Edits to an antibody Fv directed at an AraC-type DNA-binding domain

The target was an AraC-type DNA-binding domain-containing protein from Actinomycetes, possibly represented here by a single domain. Its site comprised helical surfaces and adjoining loops, including a stretch near the C-terminus.

Target: MFVDAFGKTPIAYLTMLRVQEMARLLRESDLSVAAVGRCVGWSSRSRATEAFIEHVGLSPSRYRSMRPVVADR

Starting Fv: VH: QVQLQQSGAELVKPGASVKLSCKASGYTFTDYDMYWVKQRPGQGLEWIGEIDPEDGSTNFNEKFKSKATLTVDKSSSTAYMQLSSLTSEDSAVYYCTRSGIAKYWGQGTLVTVSA VL: DIQMTQSPASLSVSVGETVTITCRASENIYNLLAWYQQKQGKSPQLLVYAASYLADGVPSRFSGSGSGTQYSLKINSLQSEDFGSYYCQHYDDSSSTFGGGTKLEIK

Co-folded model of the target and the binder:
């Protein structure tokens, strides 16, 4: 895998951008995972969750629990 | 300000059904899952299940799958729980709460099942 | 299903003491754990989420800690308003489980 893998296809690039925005919303809001998914264009909670796990390696709830601002700390 | 206003106490007979309501205000109803929790007198808390208000999809504690039915009315920002085939084991206070991290709770609805 | 074993079931303590309440999960729950306080006749109130994050407005004498399968709530310098029941909760994207509760009583 090389640096430009994120830009190889338009669909893969869009999915990466959606997941990055999900990660931000999970850190910065208390919205439900389903609501976060809808904010980035996924109407299905399961599709949003699968995409997030595939790209981040953690479930949205687990990610939210393990990404404390104060722990970067 | 976020509020969850629950329906009033219910006195019902064994074998009947009851439908409890939880009216949400002060936030966008479809942005958060709605949870339901049972508490028998002098006992602990039990999670019943949850509903996504946007599409009505649900998840249940297996113990309650045949007992409880969860629905929503998006136009009135109201969640409902129907309890069926009531027994004395269903006598409890029932809470609605917003999201899995339950910062906001309804005031609870007492259900008493008595012959 | 994940089981949550909370201990002790009850405590009798005095104002000013420090107490620790524990929850053990049947498997790793990755800090997906909350603590609640419930005063008699009232709805539960969130104290701690994500194992160690204090909810807004909760006094700093409360703290949560732990990881993996072992979690604790600590109350330093107990105040009279702290008496009541305490519950841990494991939560995830599709399910939730509460601990059995701890009743905290004065003396």
């Amino acid at each position: 895998m090389f640096v430009d893998a994120f830009g190889k296809t338009p669909i893969a690039y869009l999915t990466m951008l959606r997941v990055q925005e999900m990660a931000r919303l999970l850190r910065e809001s208390d919205l439900s995972v389903a609501a976060v998914g809808r904010c980035v264009g996924w109407s299905s909670r399961s599709r949003a969750t699968e995409a997030f796990i595939e790209h981040v390696g953690l479930s949205p709830s687990r990610y939210r629990s393990m990404r404390p601002v104060v722990a970067d700390r | 300000q976020v509020q969850l206003q629950q329906s009033g106490a219910e006195l019902v007979k064994p074998g009947a059904s009851v439908k409890l309501s939880c009216k949400a205000s002060g936030y966008t109803f479809t942005d958060y899952d709605m949870y339901w929790v049972k508490q028998r007198p002098g006992q602990g808390l039990e999670w019943i299940g949850e509903i996504d208000p946007e599409d009505g999809s649900t998840n249940f504690n297996e113990k309650f799958k045949s007992k409880a039915t969860l629905t929503v009315d998006k136009s009135s920002s109201t969640a409902y729980m129907q309890l069926s085939s009531l027994t004395s084991e269903d006598s409890a206070v029932y809470y609605c709460t917003r999201s899995g991290i339950a910062k906001y709770w309804g005031q609870g609805t007492l259900v008493t099942v008595s012959a | 299903d994940i089981q949550m074993t909370q201990s002790p079931a009850s405590l009798s303590v005095s104002v000013g003491e420090t107490v620790t309440i524990t929850c053990r999960a049947s498997e790793n729950i990755y800090n997906l754990l909350a603590w609640y306080q419930q005063k008699q006749g009232k709805s539960p109130q969130l104290l701690v989420y994500a194992a160690s994050y204090l909810a807004d407005g909760v006094p700093s004498r409360f703290s949560g800690s732990g990881s993996g399968t072992q979690y604790s709530l600590k109350i330093n310098s107990l105040q009279s308003e702290d008496f009541g029941s305490y519950y841990c909760q494991h939560y995830d994207d599709s399910s939730s489980t509460f601990g059995g509760g701890t009743k905290l009583e004065i003396k």

All structures and effects on binding were computed, and none was measured. Numbering ran sequentially along each chain; residues marked VH or VL belong to the binder, and unmarked ones to the target. Initially, VH lay against Asp30 to Ser32, Arg38 and Arg45, while VL mainly covered Ser61, Arg62, Ser65 and Pro68. Each mutant was built on and compared with the incumbent, the best design so far.

The first mutant carried VH Ile101→Lys, and predicted affinity rose. In CDR-H3, the isoleucine had made no lasting contact, whereas the lysine grazed Asp30, Val69 and Ala71. Such light contact explained little, although a positive charge near Asp30 was plausibly favorable. This mutant became the incumbent.

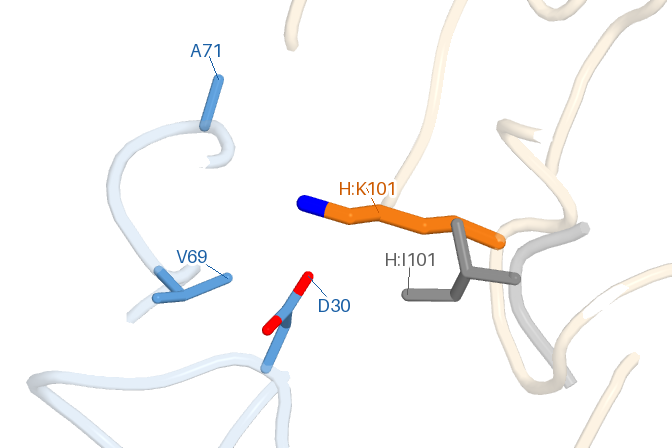
VH Ile101→Lys near Asp30, Val69 and Ala71, with the old side chain gray, the new one orange and target residues blue. The close-ups each come from a single predicted structure, whose polar contacts are dashed; the discussion ignores those that don't recur across predictions.

VH Asp52→Asn with VL Asp56→Glu was predicted to bind far worse. VH Asp52, in CDR-H2, had formed a salt bridge with Arg38, while VL Asp56, in CDR-L2, had only brushed Ala71. The mutant could not be placed reliably on the target. Removing the charge opposite Arg38 seemed the likelier cause, though the edits were not separated.

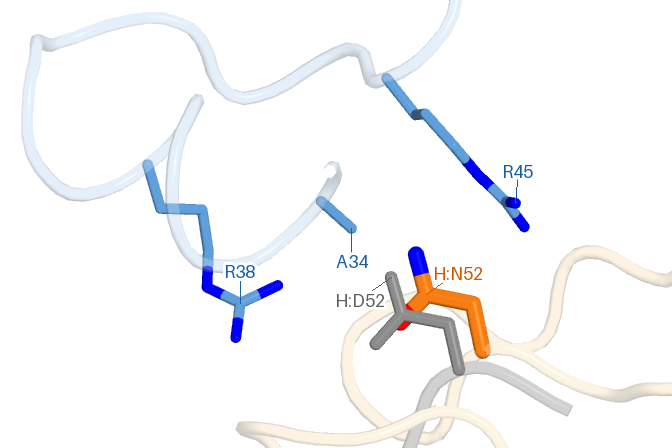
VH Asp52→Asn with Ala34, Arg38 and Arg45.

Combining VL Leu32→Glu with VL Asp56→Gly was expected to enhance affinity. The CDR-L1 leucine had rested against Ser61 and Ser65; the glutamate lay against Ser61 and Arg62, hydrogen-bonding to the former and to the backbone of the latter. An acid appeared well suited to this polar, basic patch. VL Gly56 only skimmed Asp72, but removing a nearby negative charge may also have helped, and VH Lys103 gained a salt bridge to Asp72. Although VL Tyr30 lost its backbone hydrogen bond to Ser65, both edits were carried forward.

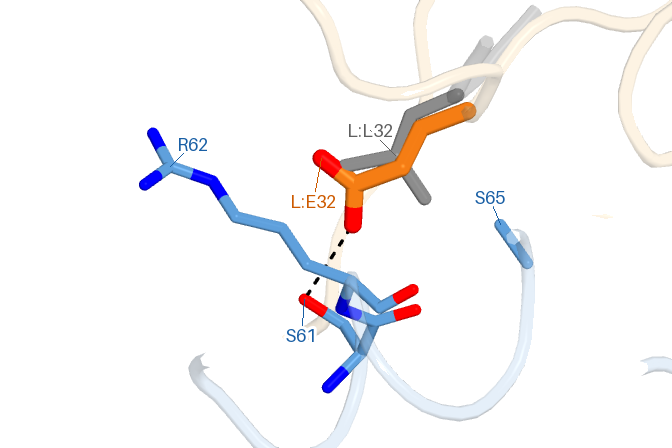
VL Leu32→Glu with Ser61, Arg62 and Ser65.

With VH Lys103→Tyr and VL Ala50→Leu, predicted affinity fell sharply. The CDR-H3 tyrosine gave up the Asp72 salt bridge and found no stable partner. The CDR-L2 leucine met Ser65 as the alanine had, but with more bulk to accommodate. Either lost charge or crowding could have been responsible, and new hydrogen bonds to Ser61 and Ser65 did not compensate.

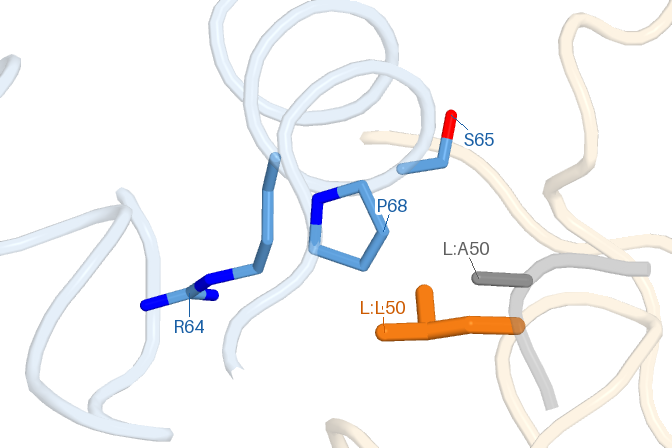
VL Ala50→Leu with Arg64, Ser65 and Pro68.

VH Glu54→Ser with VL Asn31→Leu left predicted affinity essentially unchanged. The CDR-H2 serine hydrogen-bonded to Arg38, against which the glutamate had merely rested. The CDR-L1 leucine retained contact with Met66 and added contact and a backbone hydrogen bond with Ser65. Meanwhile, the Arg38 salt bridge passed from VH Asp52 to VH Asp31, and Asp30 exchanged VH Tyr32 and VH Arg98 for VH Lys101. These trades apparently balanced, and the incumbent stayed.

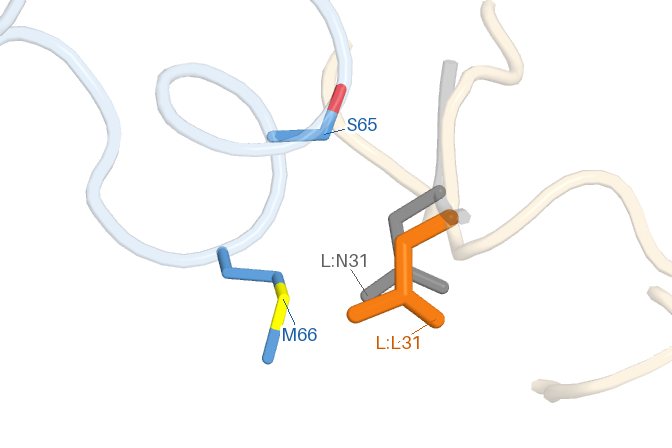
VL Asn31→Leu with Ser65 and Met66.

The pairing of VL Glu32→Tyr and VL Ala50→Ser was expected to reduce affinity greatly. The glutamate had hydrogen-bonded to Ser61 and Arg62, and the alanine had sat against Ser65. No dependable model of the new complex emerged, so it could only be surmised that a large, neutral ring fitted the glutamate's place poorly.

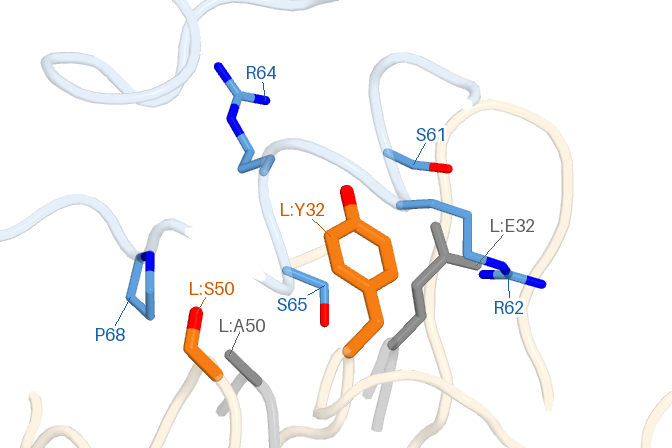
VL Glu32→Tyr and VL Ala50→Ser with Ser61, Arg62, Arg64, Ser65 and Pro68.

VH Ser99→Pro together with VL Glu32→Ile was predicted to bind much worse. The isoleucine still touched Ser61 and Arg62, but its side chain could not hydrogen-bond. Neither residue at VH position 99 engaged the target steadily, yet proline may have distorted CDR-H3. The Fv shifted, and salt bridges from VH Arg98 to Asp30 and VH Lys103 to Asp72 disappeared.

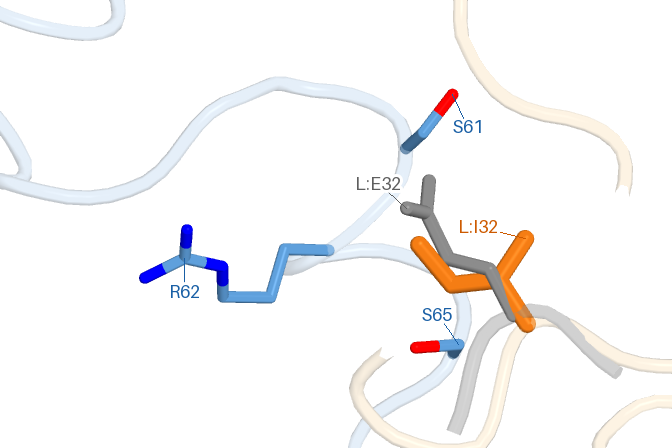
VL Glu32→Ile with Ser61, Arg62 and Ser65.

Predicted affinity fell after VH Asp33→Glu and VL Ala55→Tyr. The longer CDR-H1 acid preserved the salt bridge with Arg45, and the CDR-L2 tyrosine, like the alanine, scarcely reached Asp72. Salt bridges even appeared from VH Glu50 to Arg45 and VH Lys103 to Asp30, so the contacts did not account for the decline.

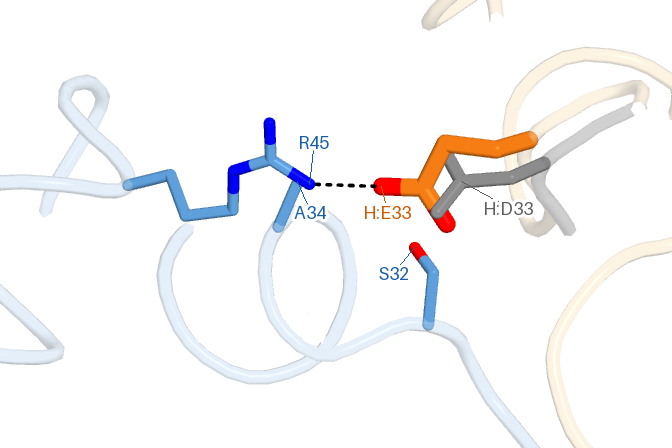
VH Asp33→Glu with Ser32, Ala34 and Arg45.

For VH Glu54→Tyr with VL Asp93→Glu, predicted affinity rose. Both positions kept their partners: the tyrosine lay against Arg38, and the CDR-L3 glutamate touched Val33 and Ser61 while its backbone hydrogen-bonded to Arg45. An aromatic ring can stack on arginine, which may have contributed. VH Glu50 also gained a salt bridge to Arg45, and VH Lys101 formed one with Asp30, replacing bonds from VH Tyr32 and VH Arg98. Both edits entered the incumbent, their separate contributions unknown.

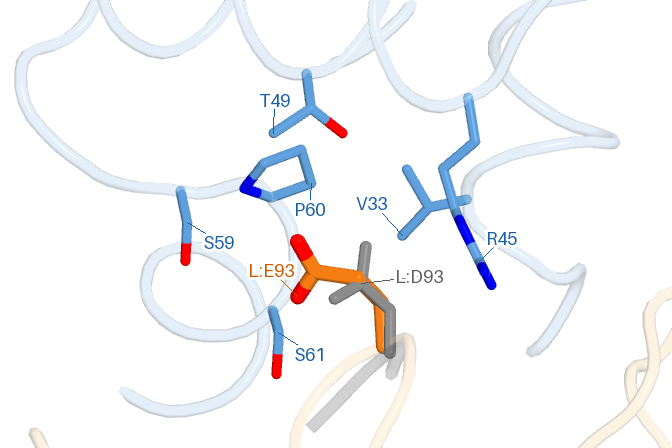
VL Asp93→Glu with Val33, Arg45, Thr49, Ser59, Pro60 and Ser61.

VL Tyr30→Phe and VL Glu32→Gln were together expected to reduce affinity. The CDR-L1 phenylalanine maintained the tyrosine's contacts with Arg62 and Met66. The glutamine kept the hydrogen bond to Ser61 but lost both the bond to the Arg62 backbone and the salt bridge that the glutamate by then made with Arg62. Since the two are similar in size, this pointed to charge.

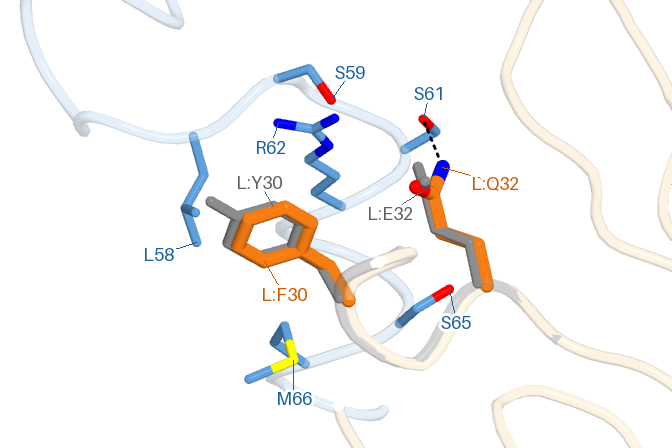
VL Glu32→Gln and VL Tyr30→Phe with Leu58, Ser59, Ser61, Arg62, Ser65 and Met66.

VL Leu54→Val made no appreciable difference to predicted affinity. Neither side chain at this CDR-L2 position had a persistent target contact, consistent with a conservative change outside the interface. It was not retained.

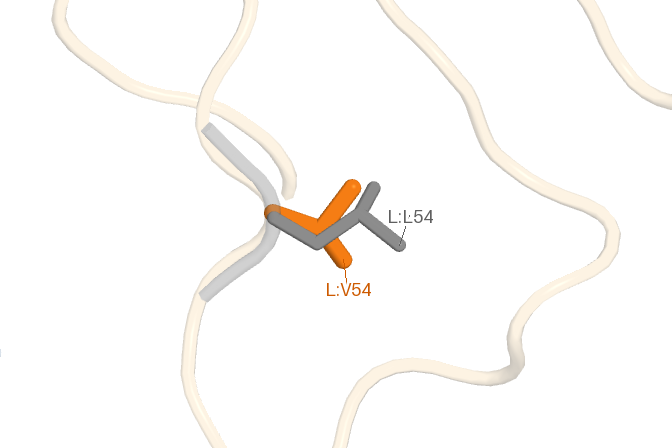
VL Leu54→Val, with no target residue close enough to be drawn.

A steep fall in predicted affinity followed VH Tyr32→Phe and VL Tyr30→Glu. The CDR-H1 phenylalanine still covered Asp30 and Leu31. The glutamate stayed against Arg62 but lost Met66, and neighboring VL Asn31 came away from Ser65 and Met66. Despite a new backbone hydrogen bond from VL Asn28 to Arg62, this patch seemed to need a ring more than another acid.

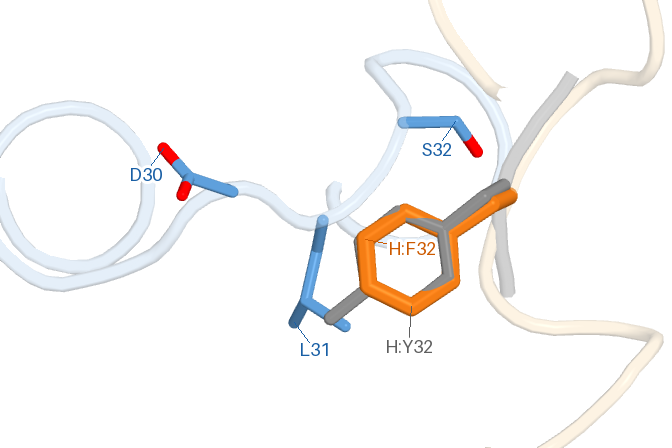
VH Tyr32→Phe with Asp30, Leu31 and Ser32.

The mutant bearing VH Tyr32→Asp and VH Tyr54→Glu was predicted to bind far worse. The aspartate hydrogen-bonded to the Ser32 backbone but abandoned Asp30 and Leu31, and VL Ala50 and VL Tyr53 lost Pro68. The glutamate still lay against Arg38. Because earlier incumbents had carried that glutamate, suspicion fell mainly on replacing a ring with a negative charge beside Asp30.

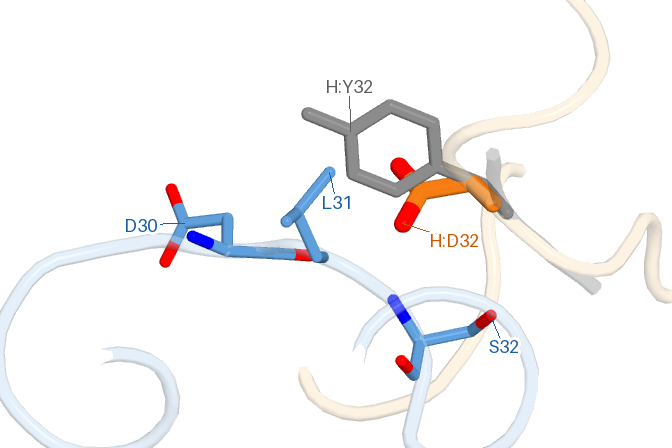
VH Tyr32→Asp with Asp30, Leu31 and Ser32.

VL Glu32→Tyr with VL Tyr53→His was expected to reduce affinity severely. The edits removed the acid that bonded to Ser61 and Arg62 and altered the CDR-L2 ring resting on Pro68. The mutant's position on the target was too uncertain to assign contacts. This echoed the earlier mutant containing VL Tyr32, implicating their shared edit without isolating it.

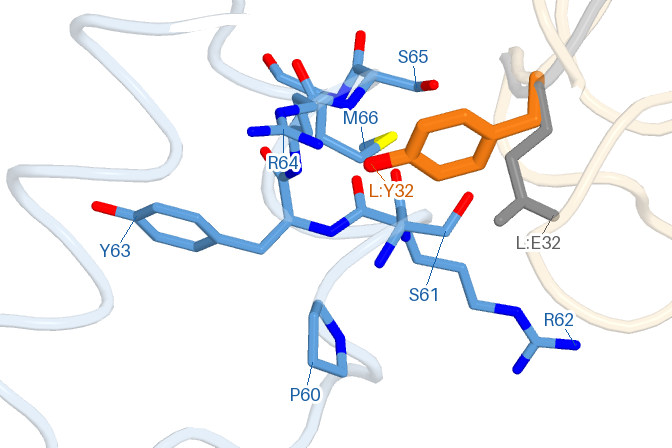
VL Glu32→Tyr laid onto the incumbent's pose, with target residues Pro60 to Met66.

With VH Asp31→Asn and VH Lys103→Phe, predicted affinity held roughly steady. The CDR-H1 asparagine preserved the contact with Leu31 and the hydrogen bonds to Ser32, which used the binder's backbone. The phenylalanine forfeited the Asp72 salt bridge, and Asp30 returned from VH Lys101 to VH Tyr32 and VH Arg98. The Asp72 bridge thus appeared dispensable, making VL Ala50→Leu the likelier culprit in its earlier pairing with VH Lys103→Tyr. The incumbent stood.

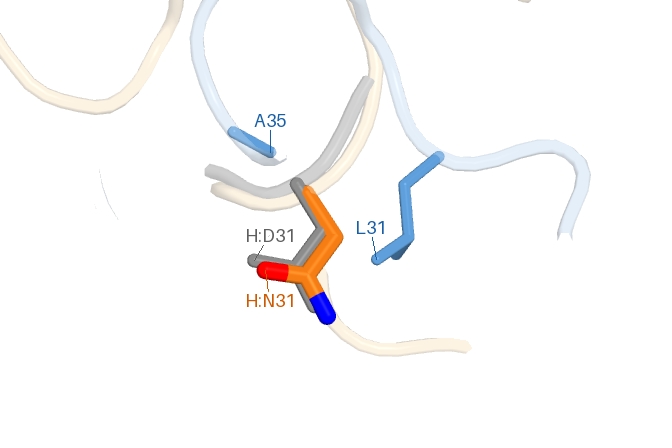
VH Asp31→Asn with Leu31 and Ala35.

The best design therefore carried VH Glu54→Tyr, VH Ile101→Lys, VL Leu32→Glu, VL Asp56→Gly and VL Asp93→Glu. It was predicted to bind far better than the starting Fv, and its interface was modelled with confidence.

Final Fv: VH: QVQLQQSGAELVKPGASVKLSCKASGYTFTDYDMYWVKQRPGQGLEWIGEIDPYDGSTNFNEKFKSKATLTVDKSSSTAYMQLSSLTSEDSAVYYCTRSGKAKYWGQGTLVTVSA VL: DIQMTQSPASLSVSVGETVTITCRASENIYNELAWYQQKQGKSPQLLVYAASYLAGGVPSRFSGSGSGTQYSLKINSLQSEDFGSYYCQHYDESSSTFGGGTKLEIK

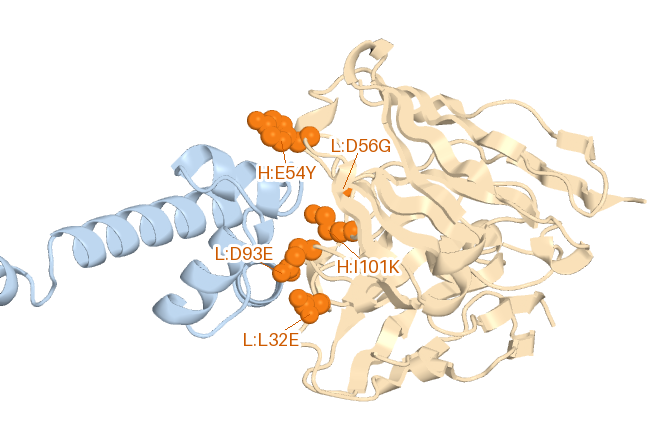
The final complex, with the target pale blue, the binder pale orange and side chains differing from the start as orange spheres.

Overall, the predictions favored acids facing the target's arginines: VL Glu32 at Ser61 and Arg62, VH Asp52 at Arg38, and VH Asp33 and VH Glu50 at Arg45. At Asp30 they favored a positive charge, and VH Lys101 was the only gain traced to a single edit. Rings appeared to suit VH position 32 over Asp30 and Leu31, VL position 30 over Arg62 and Met66, and VL position 53 over Pro68. VH Tyr54 beside Arg38 and VL Glu93 beside Val33 and Ser61 were favored as a pair, while VH positions 31 and 103 and VL position 54 tolerated the substitutions in the mutants whose predicted affinity held steady.

The predictions argued against uncharged residues at VL position 32 or VH position 52, acids replacing the rings at VH position 32 or VL position 30, bulk at VL position 50 and proline at VH position 99. Each of these cautions was an inference from paired edits.